A binder for this site on a putative phage integrase from Termititenax faces a mixed chemical problem. The surface is rich in arginine, with histidines and tyrosines set among the charges, so a partner must accommodate both polar groups that give up water reluctantly and flat aromatic rings. The structures and binding outcomes described here are computational estimates, and none has been measured.

Target sequence: MKICNETEIKKLFGDRKTPSETLYYMALCYYSALRVSEALQYDGSNIITGKGGHERFVYFSKEAEKYAADVNSKQLTRHAIYNRVYRASARALGYGISPHDLRRSRATVLYKKTHNISKIQMLLGHKDASTTFQYIIYEENDVEKTYRFCFSR

Starting binder, a helical miniprotein of 64 residues: QEEIRERLLEIMLESEEGDESVIREMVEIVAEVKGLSEEQIESLADAALDDDDIYDEFMRYALQ

Predicted structure:
């Protein structure tokens, strides 16, 4: 599992070899924290239906708007998105990541800035805060250890 | 095993096509190590197709 900081995110999105349709899906997975399947079905609506039939609001950031052009030029599959994100990250960062790593990285960044687990739950579409805590990794290991102790059984 | 992870990564990177065939092949490689039955392989492959969280668990083997 990899957590990217904001500097690494800027490097990733700044890679000139990454196609615009790949950048679009990366932006949905990072800035909107969508699952890949949700990003593939995203139609510009402010509401998506996620895992378990749950509806939630989609936060559409100004950063993601940069990458919205030409999304219809090529339909990608889930596998293609995983492949392309790995290759783009290996090229830009020196190590490969998944779209799910982008979603986790966004949750981690927002938690560090707000300390508001309920907002992160809403962004991620989680019903249970314990699921959201599993997505959040602190570089300060004390909180991670406490969380795992509380929920590991 | 590191060899298994390298095989999974190679499968993921081989092409952008064949989402179902890719995930089934990856499940079969893991199943070989874990001793899963054919029914368990089918059930797990079906779950990975429908659930990104399960799909990502297989990709984590390839990335780690």
């Amino acid at each position: 599992m990899k957590i990217c900081n904001e500097t690494e995110i800027k490097k990733l999105f700044g890679d000139r070899k990454t196609p615009s349709e790949t950048l679009y899906y990366m932006a949905l997975c990072y800035y909107s924290a969508l699952r890949v399947s949700e990003a593939l079905q995203y139609d510009g609506s402010n509401i998506i239906t996620g895992k378990g039939g749950h509806e939630r609001f989609v936060y559409f950031s100004k950063e993601a708007e940069k990458y919205a052009a030409d999304v219809n030029s090529k339909q990608l599959t889930r596998h293609a998105i995983y492949n392309r994100v790995y290759r783009a990250s290996a090229r830009a960062l020196g190590y490969g990541i998944s779209p799910h790593d982008l979603r986790r990285s966004r949750a981690t960044v927002l938690y560090k800035k707000t300390h508001n687990i309920s907002k992160i739950q809403m962004l991620l579409g989680h019903k249970d805060a314990s699921t959201t805590f599993q997505y959040i990794i602190y570089e300060e290991n004390d909180v991670e250890k406490t969380y795992r102790f509380c929920f590991s059984r | 095993q590191e060899e298994i992870r390298e095989r999974l990564l190679e499968i993921m990177l081989e092409s952008e096509e064949g989402d179902e065939s890719v995930i089934r092949e990856m499940v079969e490689i893991v199943a070989e190590v874990k001793g899963l039955s054919e029914e368990q392989i089918e059930s797990l492959a079906d779950a990975a197709l429908d659930d990104d969280d399960i799909y990502d668990e297989f990709m984590r083997y390839a990335l780690q």

Initially, the binder's first helix lies against target H79, N83, Y86 and R87, while its fourth reaches target R78, Y82, H100 and R104. Every replacement is in the binder, and each variant is compared with the parent sequence, the best design up to that point.

The variant L9M, E16Y, Q64D ranks lower than its parent. Binder L9 rests on target Y86, and loop residue E16 pairs with target R84, a salt bridge that tyrosine cannot make. No reliable complex emerges, so the responsible replacement is unknown.

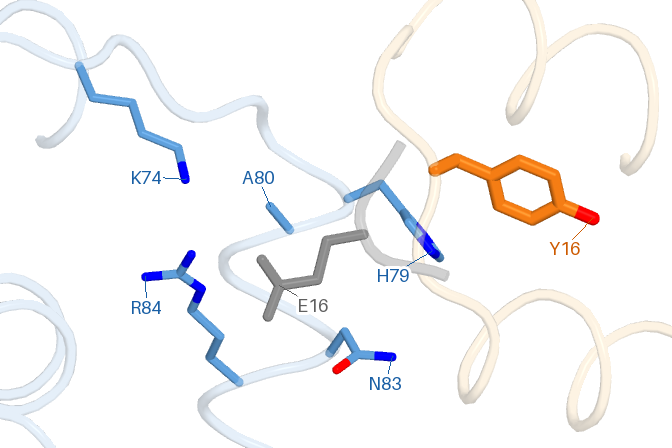
E16Y near target H79, A80, N83 and R84, with the old side chain gray, the new one orange and target residues blue. These views use one predicted model apiece and draw its polar contacts as dashes; only those that persist from model to model count as bonds in the text.

With A48V and R60I, computed binding goes up. In the fourth helix, R60 sits near the like charge of target R104, whereas isoleucine lies against target H100. Position 48, in the third helix, loses its backbone hydrogen bond to target R78, and the binder shifts. Relief of repulsion is a plausible but unisolated cause. Both replacements enter the parent sequence.

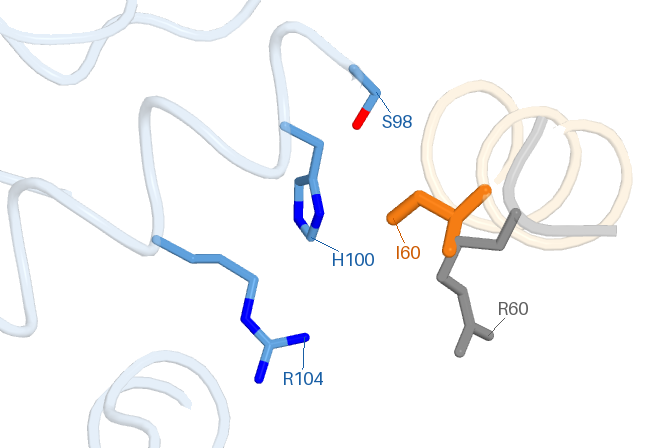
R60I near target S98, H100 and R104.

V48W is expected to be a much weaker binder. Valine only grazes target R78, and with tryptophan the binder has no dependable placement. The large indole may not fit, although no contacts are available to show this.

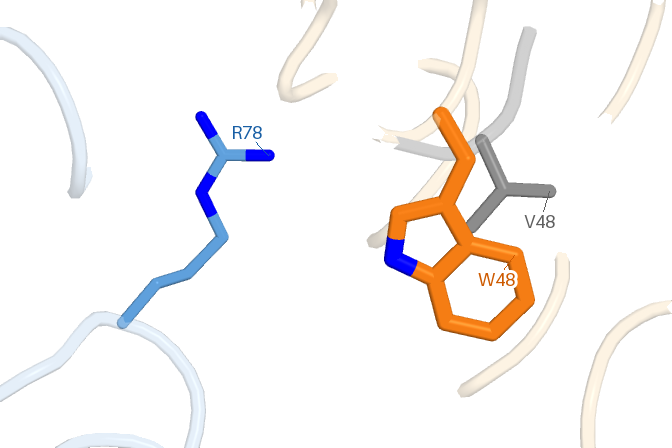
V48W beside target R78.

Together, L13W, D56L and L63M underperform badly in silico. Binder L13 nestles against target N83 and Y86, D56 hydrogen-bonds to target Y82, and L63 is peripheral. Added bulk at 13 or lost polarity at 56 could matter, but the modelled complex is too uncertain to say.

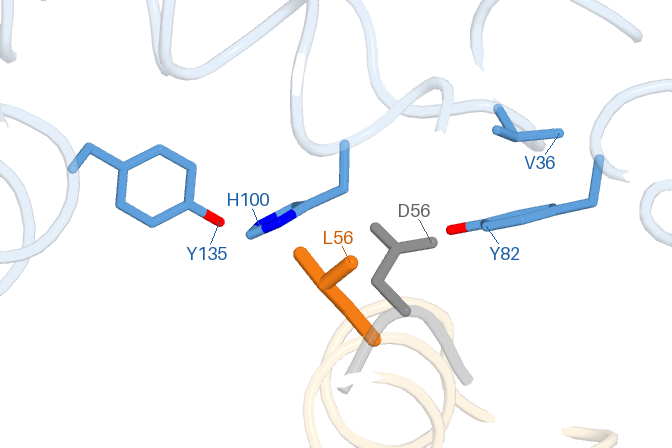
D56L near target V36, Y82 and H100, with the variant overlaid on the earlier pose.

D19E ranks far higher. In the second helix, aspartate touches target T77 and H79. Glutamate keeps those contacts, hydrogen-bonds to the backbone of target R78 and H79, and forms a salt bridge with R78. One extra methylene apparently brings the carboxylate within reach of both backbone NH groups and a positive charge. This becomes the parent sequence.

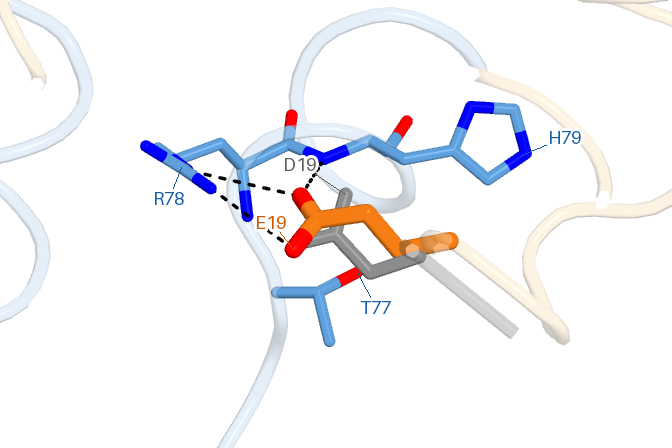
D19E beside target T77, R78 and H79.

L13M is predicted to be very harmful. Leucine covers target Y86 while its backbone hydrogen-bonds to target N83 and R87; with methionine, the binder shifts and only brushes the latter pair. Leucine's branched shape may seat the end of the first helix in a way that hydrophobicity alone cannot.

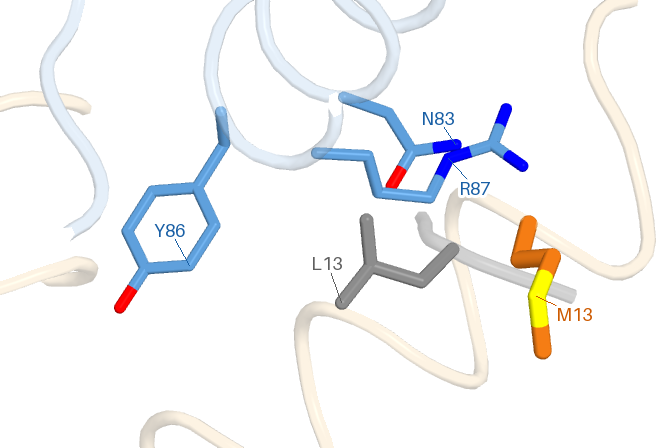
L13M near target N83, Y86 and R87.

Computed binding goes down steeply with M12H and M59R. Binder M12 fits among target H79, Y82, N83 and Y86, but histidine scarcely reaches H79. In the fourth helix, R59 retains the contact with target Y82 and adds hydrogen bonds to target H79 and N83, yet binder L13 loses its hold as the pose changes. The new polar bonds seem poor compensation for a loosened first helix.

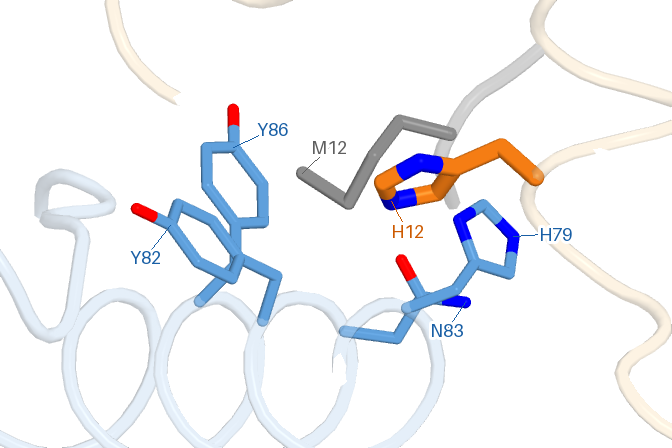
M12H among target H79, Y82, N83 and Y86.

The combination L13W, S15L, Q64I also ranks far lower. It alters L13 and the nearby loop residue S15, whose backbone bonds to target H79 and N83, along with the barely engaged terminus. No credible pose results. The recurrence of W13 casts suspicion on it without proving the case.

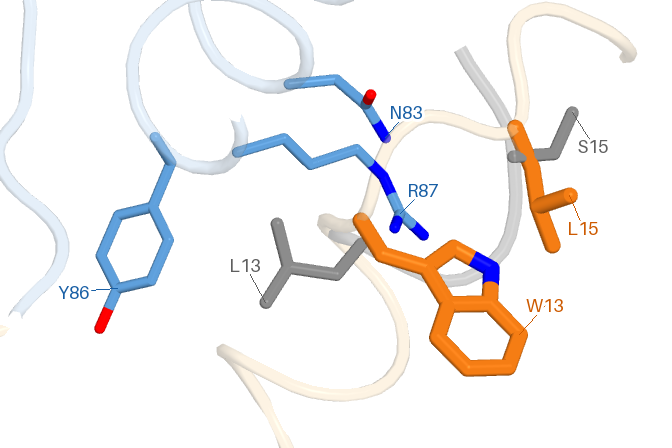
L13W and S15L near target N83, Y86 and R87, with the variant overlaid on the earlier pose.

L63I underperforms in silico. Near the end of the fourth helix, isoleucine extends leucine's contact with target Y82 to target Y86 and S98, but the binder moves and its S15 loses a backbone bond to target N83. The contacts do not clearly explain the decline.

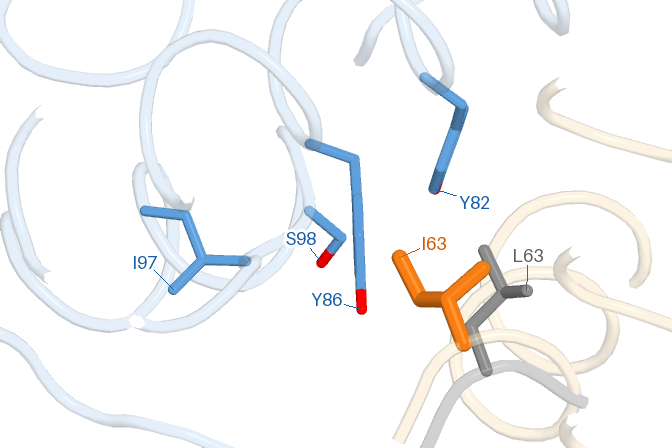
L63I near target Y82, Y86, I97 and S98, with the old binder overlaid on the new pose.

The variant M12L, Y55F, I60D is expected to be a stronger binder. L12 keeps methionine's contacts except target Y86. F55 gives up a hydrogen bond to the backbone of target H79 but lies against target R78, H79 and Y82. D60 hydrogen-bonds to target H100 and pairs with target R104, despite the nearby negative charge of target D101. The pose shifts, and binder E14 gains a salt bridge to target R87. Credit cannot be divided, and all three replacements join the parent sequence.

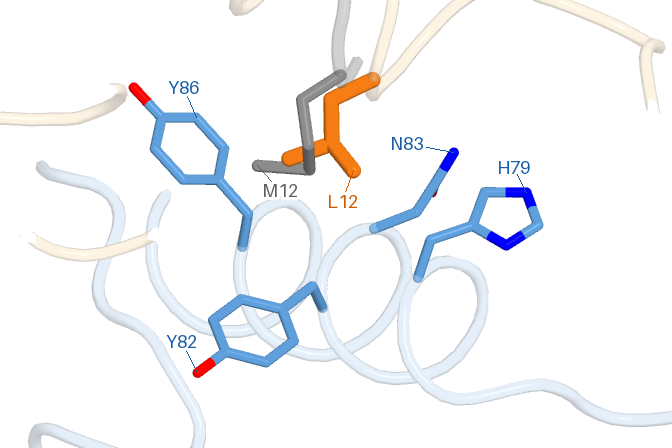
M12L among target H79, Y82, N83 and Y86.

E19H with D60Q ranks much lower. H19 hydrogen-bonds to target H79 but loses glutamate's backbone bonds and its pairing with target R78. Q60 still bonds to target H100 but forfeits the salt bridge to target R104. Hydrogen bonding alone appears insufficient to replace both charges.

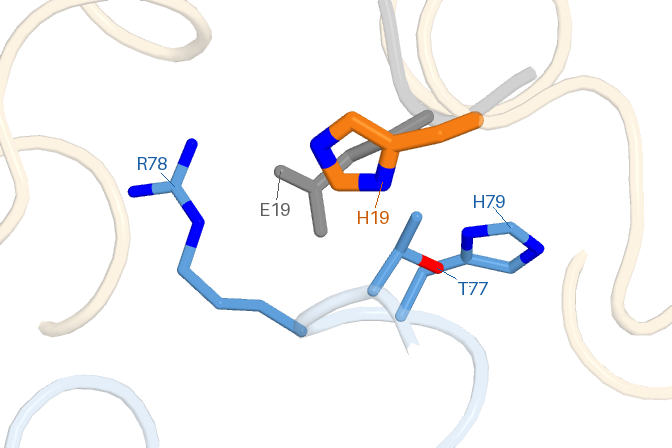
E19H beside target T77, R78 and H79.

For E19Q, D53E and D56N, computed binding goes down sharply, and no trustworthy arrangement is found. The amides remove charge facing target R78 at 19, and target Y82 and H100 at 56, while E53 lengthens an acid paired with target R35 and K51. Lost charge is a reasonable suspect, though the effects are inseparable.

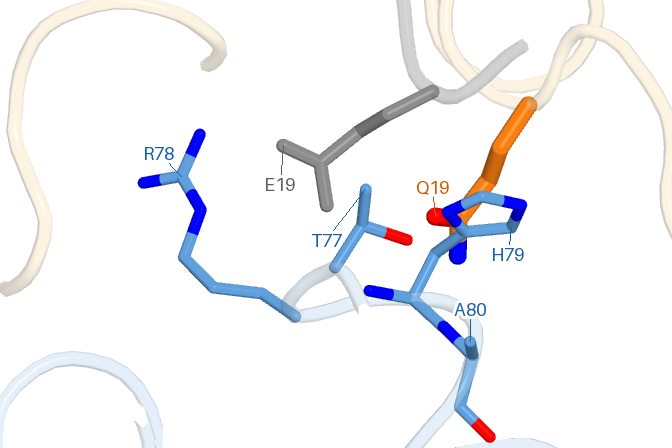
E19Q near target T77, R78, H79 and A80, with the variant overlaid on the earlier pose.

F58L is predicted to be strongly harmful. Neither residue at this fourth-helix position touches the target consistently, and the small changes elsewhere do not account for the result. Phenylalanine may support the binder's own fold.

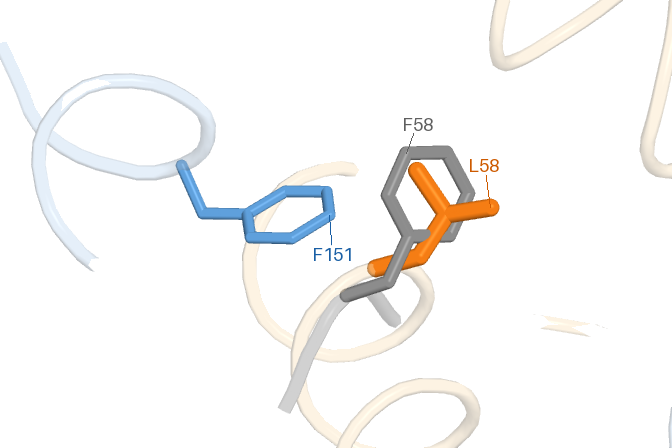
F58L with target F151.

Returning to aspartate, E19D, gives a lower rank. The shorter acid still hydrogen-bonds to target H79 but loses the salt bridge and backbone bond to target R78. With charge unchanged, this reversal again points to the importance of reach.

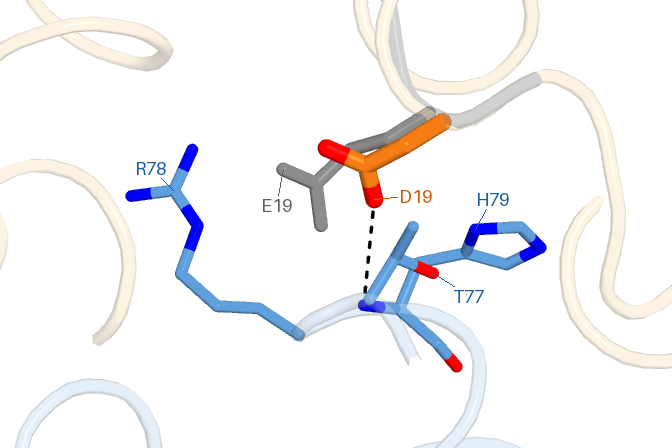
E19D beside target T77, R78 and H79.

L13Q with E14Q is expected to bind more weakly. Q13 touches only target N83, losing leucine's backbone bonds and its contacts with target Y86 and R87, while Q14 no longer pairs with R87. A new salt bridge from binder E16 to target R84 apparently fails to compensate.

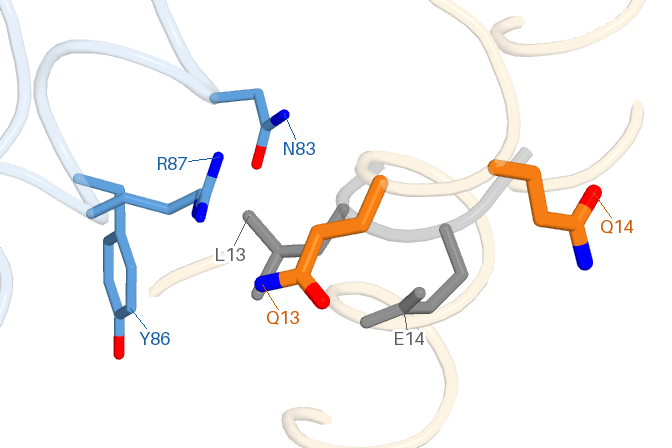
L13Q and E14Q near target N83, Y86 and R87.

The variant L12F, D53G, D56E underperforms in silico. F12 adds contact with target Y86, but G53 abandons the salt bridges to target R35 and K51, and E56 trades its bond to target Y82 for a pairing with R35. Binder L13 also disengages from target N83. These losses may outweigh the added aromatic contact.

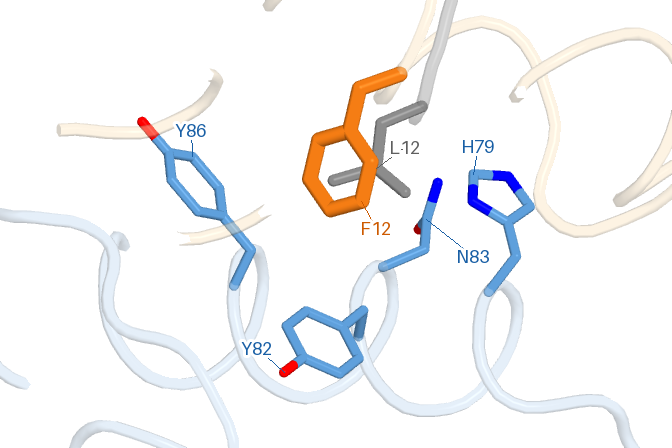
L12F among target H79, Y82, N83 and Y86.

L9Y, D53W and M59W together rank far lower. Large rings replace L9 on target Y86, M59 on target Y82, and the acid facing target R35 and K51. Crowding or lost charge could be responsible, but without a convincing complex neither can be established.

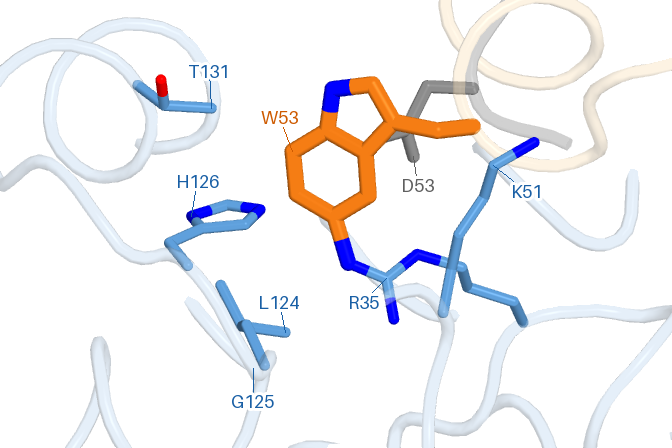
D53W near target R35, K51 and H126.

The best design therefore differs from the start by M12L, D19E, A48V, Y55F and R60D. It ranks far higher, and its interface is predicted with confidence.

Final sequence: QEEIRERLLEILLESEEGEESVIREMVEIVAEVKGLSEEQIESLADAVLDDDDIFDEFMDYALQ

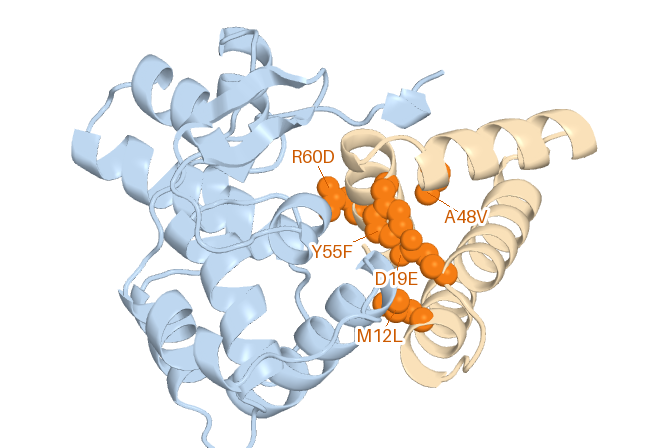
The final complex, with the target pale blue, the binder pale orange and side chains that differ from the start as orange spheres.

For this target, the predictions favor a hydrophobic patch bordered by well-placed acids. Binder L9, L12, L13, F55 and M59 cover the helix bearing target H79, Y82 and Y86, with leucine preferred over methionine at 13. The clearest preference is glutamate at 19, long enough to engage both the charge and the backbone of target R78. Further acids meet target R87 (binder E14), R78 (D52), R35 and K51 (D53), Y82 (D56), and H100 and R104 (D60), although their individual contributions are not isolated. Phenylalanine at 58 and leucine at 63 are worth retaining. The predictions argue against tryptophan at 48 and, less directly because the replacements come in groups, against neutralizing the acids, placing a positive charge opposite target R104, or introducing polar or oversized side chains into the hydrophobic patch.